On a strand at the edge of this target sits an arginine, its long, positively charged side chain exposed among mostly uncharged neighbours. The target is a HicA family toxin from a bacterial type II toxin-antitoxin system, a family whose members typically cut messenger RNA. The binder is a nanobody, and both chains are numbered sequentially from their first residue.

Target sequence: MTSGLPVLSGRKVVRILEKFGWQVVRQSSSHIIMVKEGEAVTLSVPDHYEVAKGTLRSLIRSAGLTVEQFVSAI

Starting binder sequence: QVQLQESGGGLVQAGGSLRLSCAASGSITDETIVGWYRQAPGKQREFVAISTDEKILYAGSVKGRFTISRDNAKNTVYLQMNSLEPEDTAVYYCNVFENQVQYWGQGTQVTVSA

The predicted pose of the binder on its target:
Amino acid sequence: MTSGLPVLSGRKVVRILEKFGWQVVRQSSSHIIMVKEGEAVTLSVPDHYEVAKGTLRSLIRSAGLTVEQFVSAI
Amino acid sequence: QVQLQESGGGLVQAGGSLRLSCAASGSITDETIVGWYRQAPGKQREFVAISTDEKILYAGSVKGRFTISRDNAKNTVYLQMNSLEPEDTAVYYCNVFENQVQYWGQGTQVTVSA
């Protein structure tokens, strides 16, 4: 298993997820909320300078992506 | 903890209309994200309409035919469904997203006959 997730800000994570069809529907000071047509899951991306690696892995899985798919879109 | 109760489903002929309601046990504010989802037999649950304080978003298949609205004073969310088609047949679920948790109702059956 690669442990090679880079350090990413919440806003950069959002931009990457947008490439996979996720849309922002609300932004607060702490979280950015995204949805995607055809998916029941709602994503909540922390708007931090650095998203914890565990949180990022959970977001990637919830988005229906592999780590490899996500990283290749950085 | 939010509990949700849908009502207003039923059988309707193609071209007809239905209005769904969803009563929430907790407070709905302008900042509460509310929505309607549906699940047809053998398919995944998908969003139909989502309302936030910033935007309203519809699934492409229902745009122009369905309208989500809310009455925060009554803790109630609505879905007006016009020009119904057989492909709209599904269980419709009310959804509230609050504090990073999705809350779901039990669902109400909508059946559209040809």

That arginine is R26. In the starting model, binder D53 formed a salt bridge with it, while E31, I33, T52 and E54 lay against it. The second binder loop ran along the target strand: the side chains of T52, K55 and E54 hydrogen-bonded to the backbone of V25, V24 and Q27, and L57 touched Q23. I50 covered V35. From the third loop, F97 sat against target I33 and T42, Q100 reached H31 and S44, and Q102 hydrogen-bonded around A40 and T42. Framework residues Y37, R45, E46 and F47 lined the target's K36–A40 loop, and the backbone of G60 hydrogen-bonded to E37.

Everything reported here, structures and binding outcomes alike, was calculated by computer and never tested at the bench. Each variant was compared with the incumbent, the best design up to that point.

## E54W + L57S

This variant changed two second-loop residues, and its predicted binding was weaker than the incumbent's. E54 had rested against R26 and hydrogen-bonded to the backbone of Q27. W54 spread over V24, V25 and R26 but lost that hydrogen bond. At the other position, L57 had made a nonpolar contact with Q23, which S57 replaced with a hydrogen bond. Tryptophan's larger surface probably did not make up for the lost polar contact, though the pair leaves each swap's share unknown. The incumbent stayed.

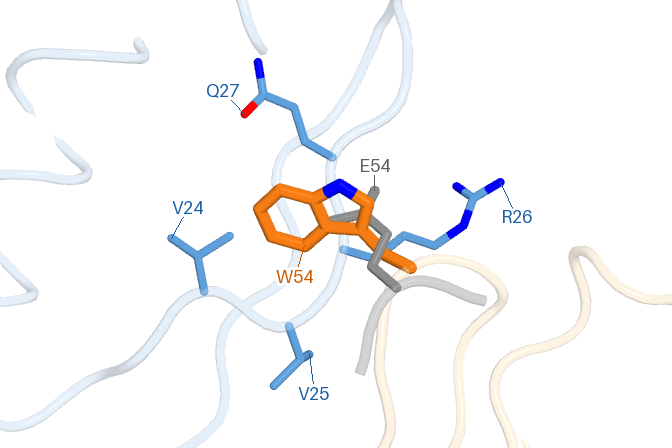
Close-up of E54W, with the old side chain gray, the new one orange and target residues V24, V25, R26 and Q27 blue. Each close-up shows one of several predicted models, with close polar atoms joined by dashes; the text goes by what most predictions agree on, which may be fewer bonds.

## E31N + F97M

Here one swap fell in the first loop and the other in the third. The variant was a far poorer predicted binder. E31 had lain against R26, and F97 had filled a spot beside target I33 and T42. With N31 and M97 the model gave no placement firm enough to read contacts from. Methionine is nonpolar but lacks phenylalanine's aromatic ring, which may have mattered at I33. The two swaps were not separated, and neither was kept.

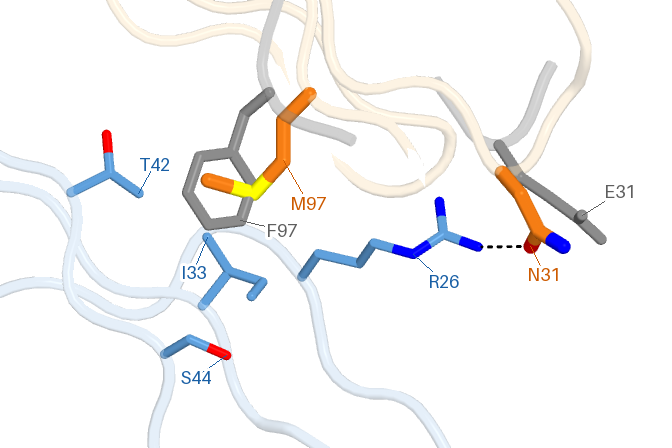
Close-up of F97M and E31N, old side chains gray and new ones orange, beside target residues R26, I33, T42 and S44 in blue.

## T52K + K55S

Both swaps lay in the second loop, along the target strand, and together they were predicted to destabilize the complex severely. T52 had hydrogen-bonded to the backbone of V25 and touched V25 and R26; K55 had hydrogen-bonded to the backbone of V24. Neither replacement had a reliable modelled position. K52 would have put a positive charge near R26, a likely source of repulsion, but the loss of K55 could have contributed too. The incumbent was unchanged.

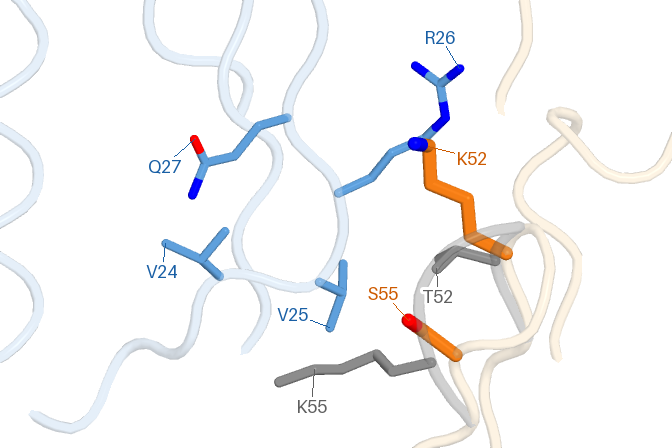
Close-up of T52K and K55S laid onto the earlier design's pose, old side chains gray, new ones orange, and target residues V24, V25, R26 and Q27 blue.

## T52A

Threonine 52 was trimmed to alanine, with nothing else altered. The variant underperformed the incumbent in silico, by a plain rather than a large margin. A52 still touched V25 but could no longer hydrogen-bond to its backbone, and its contact with R26 was gone. Nearby, E54 also lost its contacts with R26 and Q27, while the backbone of E31 gained a hydrogen bond to R26. The missing side-chain hydroxyl is the likeliest reason for the drop. T52 was retained.

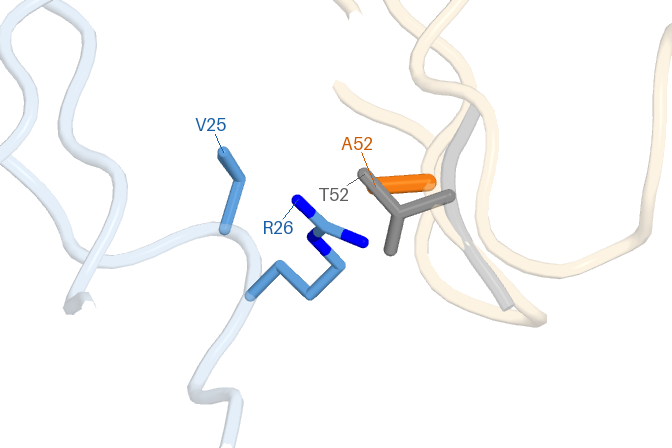
Close-up of T52A, old side chain gray and new one orange, with target residues V25 and R26 in blue.

## F97V

This single swap shortened the third-loop phenylalanine to valine, and predicted binding was far weaker. F97 had covered target I33 and T42; V97 had no dependable modelled place there. Valine is also nonpolar, so greasiness alone was apparently not enough. Its smaller size and missing ring probably left I33 poorly covered. F97 stayed in the incumbent.

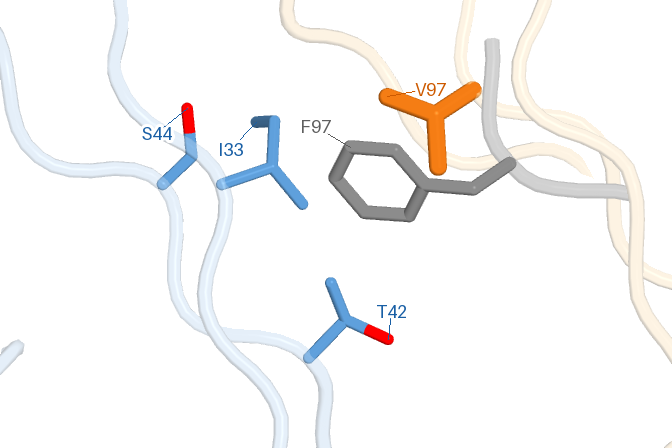
Close-up of F97V, old side chain gray and new one orange, with target residues I33, T42 and S44 in blue.

## E31G + E54K

One swap removed the side chain at position 31, and the other reversed the charge at position 54. The result was a poorer predicted binder than the incumbent. G31 made a backbone hydrogen bond to R26 in place of the glutamate's side-chain contact. K54 held no lasting contact with the target, and D53, though unchanged, lost its salt bridge with R26. A lysine near an arginine invites charge repulsion, a plausible cause, but this pair alone could not assign the loss. Neither swap was carried forward.

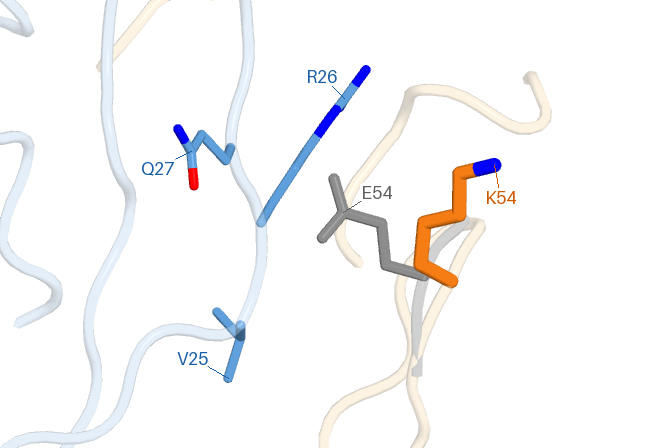
Close-up of E54K, old side chain gray and new one orange, with target residues V25, R26 and Q27 in blue.

## F97G

Glycine at position 97 left no side chain to face the target, and the variant was predicted to destabilize the complex badly. The phenylalanine's contacts with target I33 and T42 had no counterpart, and the model could not place the altered loop with any certainty. Losing the whole nonpolar surface is the simplest explanation. The incumbent again kept F97.

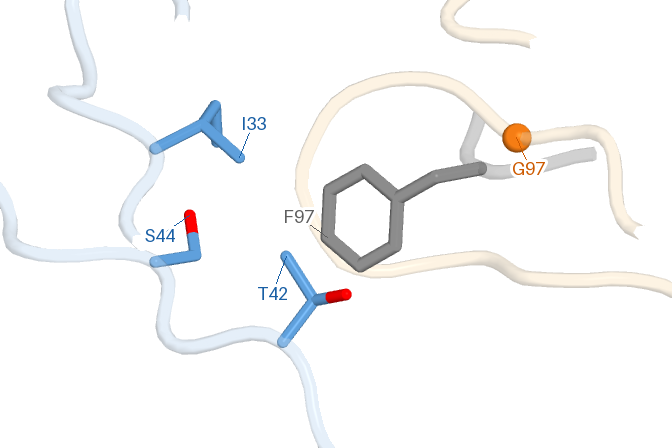
Close-up of F97G, old side chain gray and the glycine position orange, with target residues I33, T42 and S44 in blue.

## I50M + D53S

This variant altered a nonpolar residue and a charged one in the second loop. It underperformed in silico by a wide margin. I50 had sat on V35, and D53 had held the salt bridge with R26. Neither M50 nor S53 had a trustworthy position in the model. Serine carries no charge and so cannot form that salt bridge, which probably hurt, although the methionine's effect was never isolated. Both original residues remained.

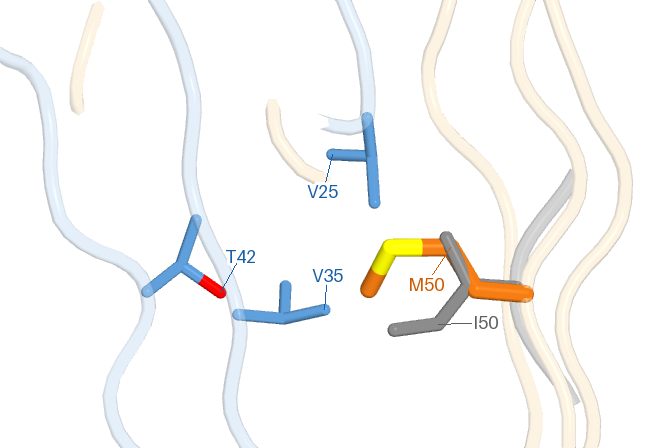
Close-up of I50M, old side chain gray and new one orange, with target residues V25, V35 and T42 in blue.

## T52L

Leucine replaced threonine at position 52, alone this time. Predicted binding was far weaker, a larger drop than alanine had caused. Leucine, like alanine, cannot supply the side-chain hydrogen bond to V25's backbone, but it is also bulkier than threonine. That extra size may explain the steeper loss, though the modelled pose was too uncertain to show it. T52 was kept.

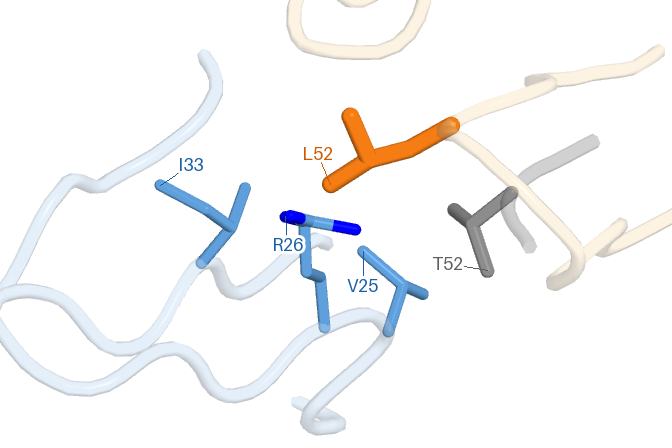
Close-up of T52L, old side chain gray and new one orange, with target residues V25, R26 and I33 in blue.

## E54K

Tested without a partner, the lysine swap at position 54 made a poorer predicted binder. K54 found no stable contact with the target, whereas E54 had touched R26 and hydrogen-bonded to Q27's backbone. T52 also lost its contact with R26, while the backbone of E31 gained a hydrogen bond to that arginine. Repulsion between two positive charges fits the result, and this variant shows that E54K was unfavourable in its own right. E54 remained.

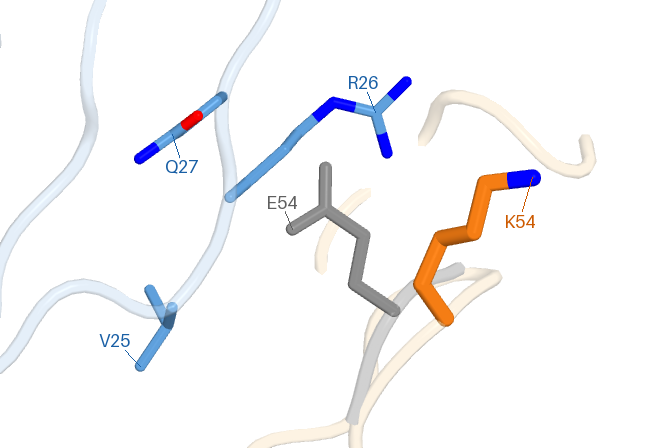
Close-up of E54K on its own, old side chain gray and new one orange, with target residues V25, R26 and Q27 in blue.

## E31Q

Glutamine took the place of glutamate in the first loop, keeping the size but removing the negative charge. Predicted binding was stronger, and E31Q was carried forward into a new incumbent. The contacts do not explain the gain: E31 had lain against R26, while Q31 made only a slight contact with it. Giving up a negative charge beside an arginine might even have been expected to cost something.

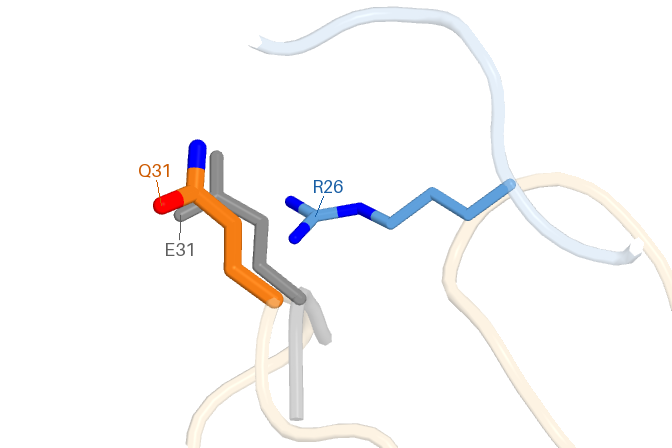
Close-up of E31Q, old side chain gray and new one orange, with target residue R26 in blue.

## E54Q + K55R

Two neighbours in the second loop changed together, and the variant outperformed the incumbent in silico. Q54 kept the contact with R26 and the hydrogen bond to Q27's backbone, but gave up the contacts E54 had made with S28. R55 preserved the hydrogen bond to V24's backbone and added one to Q23. That extra bond, within reach of arginine's longer side chain, may have helped, but the pair does not show which swap mattered. Both joined E31Q in the incumbent.

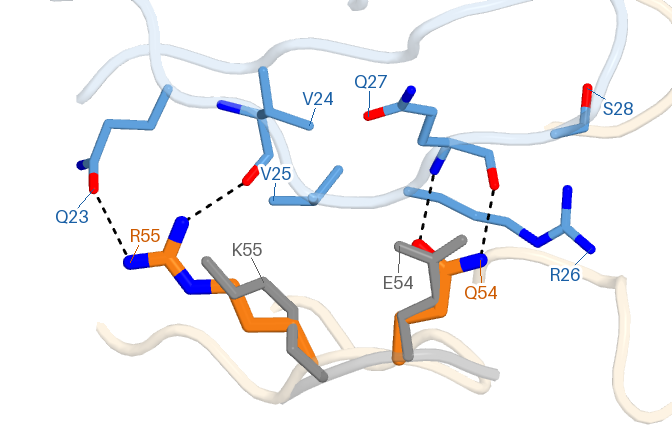
Close-up of E54Q and K55R, old side chains gray and new ones orange, with target residues Q23, V24, V25, R26, Q27 and S28 in blue.

## I33E + A59N

One swap put a charge in the first loop; the other put a polar side chain at the far end of the second. Together they were predicted to destabilize the complex strongly. Binder I33 had rested on R26 and on the target's own I33. E33 made only faint contacts with V25, I33, V35 and T42, and N59 met E37 about as lightly as A59 had. A charged side chain suits those nonpolar neighbours poorly, which probably accounts for much of the loss, though A59N was not tested alone. Neither was adopted.

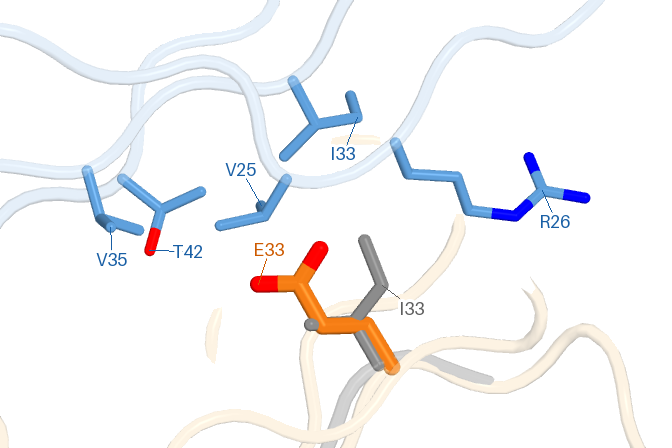
Close-up of I33E, old side chain gray and new one orange, with target residues V25, R26, I33, V35 and T42 in blue.

## T52M + F97Y

This variant joined a longer, nonpolar residue at 52 to a tyrosine at 97. It was a far poorer predicted binder. T52 had bonded to V25's backbone, and F97 had covered target I33, T42 and S44; neither replacement had a convincing modelled position. Methionine cannot replace threonine's hydroxyl, a likely part of the problem. Tyrosine keeps the ring but adds a polar group, and its own effect remained unresolved. The incumbent held.

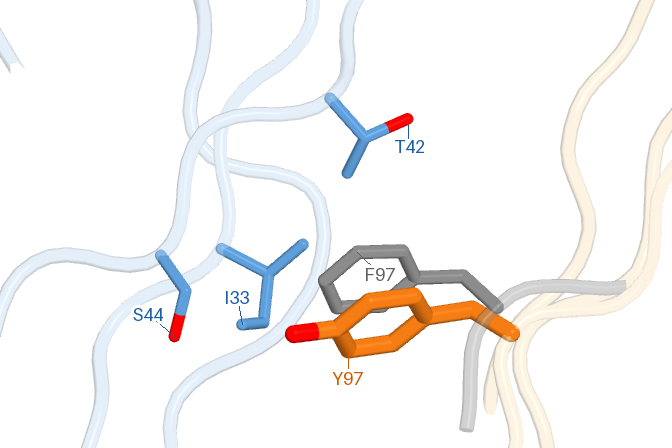
Close-up of F97Y laid onto the earlier design's pose, old side chain gray, new one orange, and target residues I33, T42 and S44 blue.

## L57R + F97R

Two nonpolar residues, one in each of the second and third loops, became arginines. Predicted binding was far weaker. L57 had touched Q23 and V25, and F97 had covered I33, T42 and S44. The model offered no clear placement for either arginine. A positive charge is a poor match for the nonpolar side chain of target I33, a probable contributor, but the swaps were tested only together. L57 and F97 both stayed.

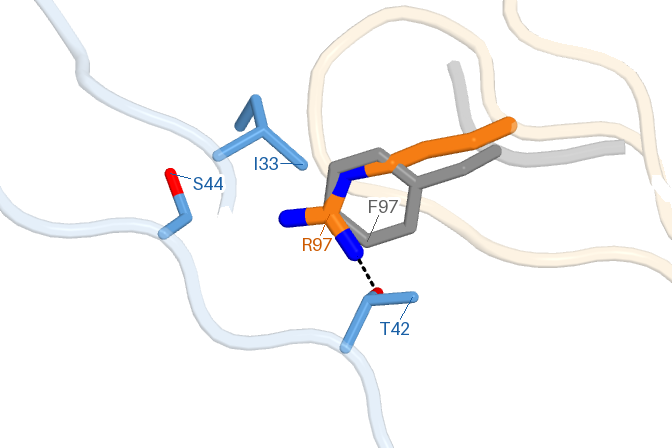
Close-up of F97R, old side chain gray and new one orange, with target residues I33, T42 and S44 in blue.

## A59P + Q102S

Proline entered near the end of the second loop, and serine shortened a third-loop glutamine. The variant was predicted to stabilize the complex, and both swaps were carried forward. P59 made a firmer contact with E37 than A59 had, though the backbone hydrogen bond from G60 to E37 disappeared. Q102 had hydrogen-bonded to T42 and to the backbone of A40 and T42; S102 kept only a light touch on T42. With so many contacts lost, the interface does not account for the improvement, and the credit cannot be divided.

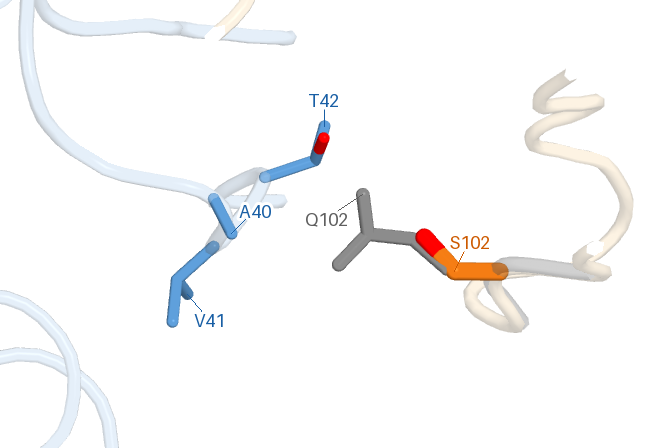
Close-up of Q102S, old side chain gray and new one orange, with target residues A40, V41 and T42 in blue.

## T52F + D53E

The last variant put an aromatic ring at 52 and lengthened the acid at 53. It underperformed the incumbent in silico by a large margin. T52's hydrogen bond to V25 and D53's salt bridge with R26 were both at stake, and neither new residue could be placed reliably. Phenylalanine is much bulkier than threonine and cannot form its hydrogen bond, a likely cause of trouble. Glutamate keeps the charge, so its share is unclear. Neither swap was accepted.

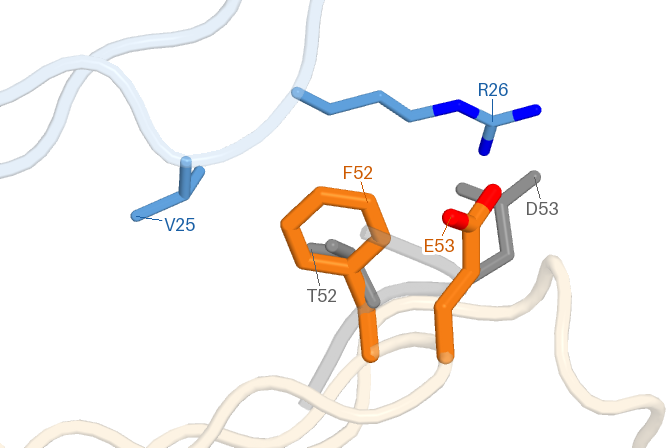
Close-up of T52F and D53E, old side chains gray and new ones orange, with target residues V25 and R26 in blue.

## The final design

The best design was therefore the one carrying E31Q, E54Q, K55R, A59P and Q102S. It was a far better predicted binder than the start, with a confidently modelled interface.

Final binder sequence: QVQLQESGGGLVQAGGSLRLSCAASGSITDQTIVGWYRQAPGKQREFVAISTDQRILYPGSVKGRFTISRDNAKNTVYLQMNSLEPEDTAVYYCNVFENQVSYWGQGTQVTVSA

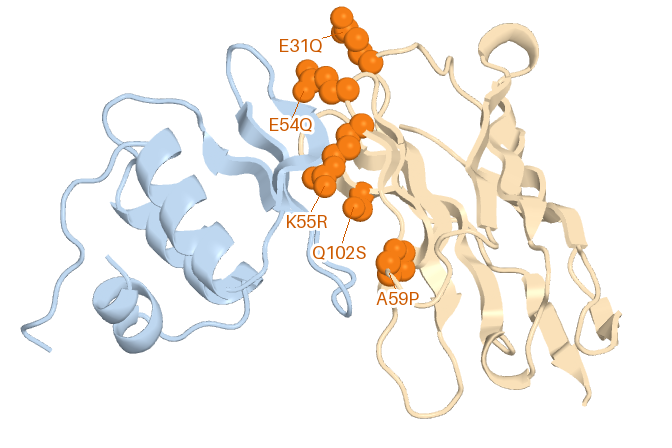
The whole final complex, target pale blue and binder pale orange, with the side chains that differ from the start shown as orange spheres.

## What this target wants from a binder

The predictions favored a nonpolar, aromatic residue at binder position 97, against target I33, T42 and S44. Valine and glycine each failed there alone, by a wide margin; methionine, tyrosine and arginine fared no better, but only in company with other swaps. Position 52 favored threonine, small and able to hydrogen-bond to V25's backbone. Alanine cost less than leucine, which argues against bulk as well as against losing the hydroxyl.

Around R26, the predictions supported keeping D53 and its salt bridge, though changes there were never tested alone. Lysine at 54 was unfavourable by itself, while glutamine there was accepted alongside K55R, whose arginine reached Q23 and V24's backbone. Glutamine at 31 helped alone, for reasons the contacts do not reveal. More negative charge near R26 was therefore not always better.

Nonpolar residues at 33 and 50 remained the safer choice, with the caution that I33E and I50M each came with a partner. Proline at 59 and serine at 102 were favored as a pair, so a hydrogen bond seen in the model was not always worth protecting. The main things to avoid were a shrunken side chain at 97, a bulky one at 52 and a positive charge at 54.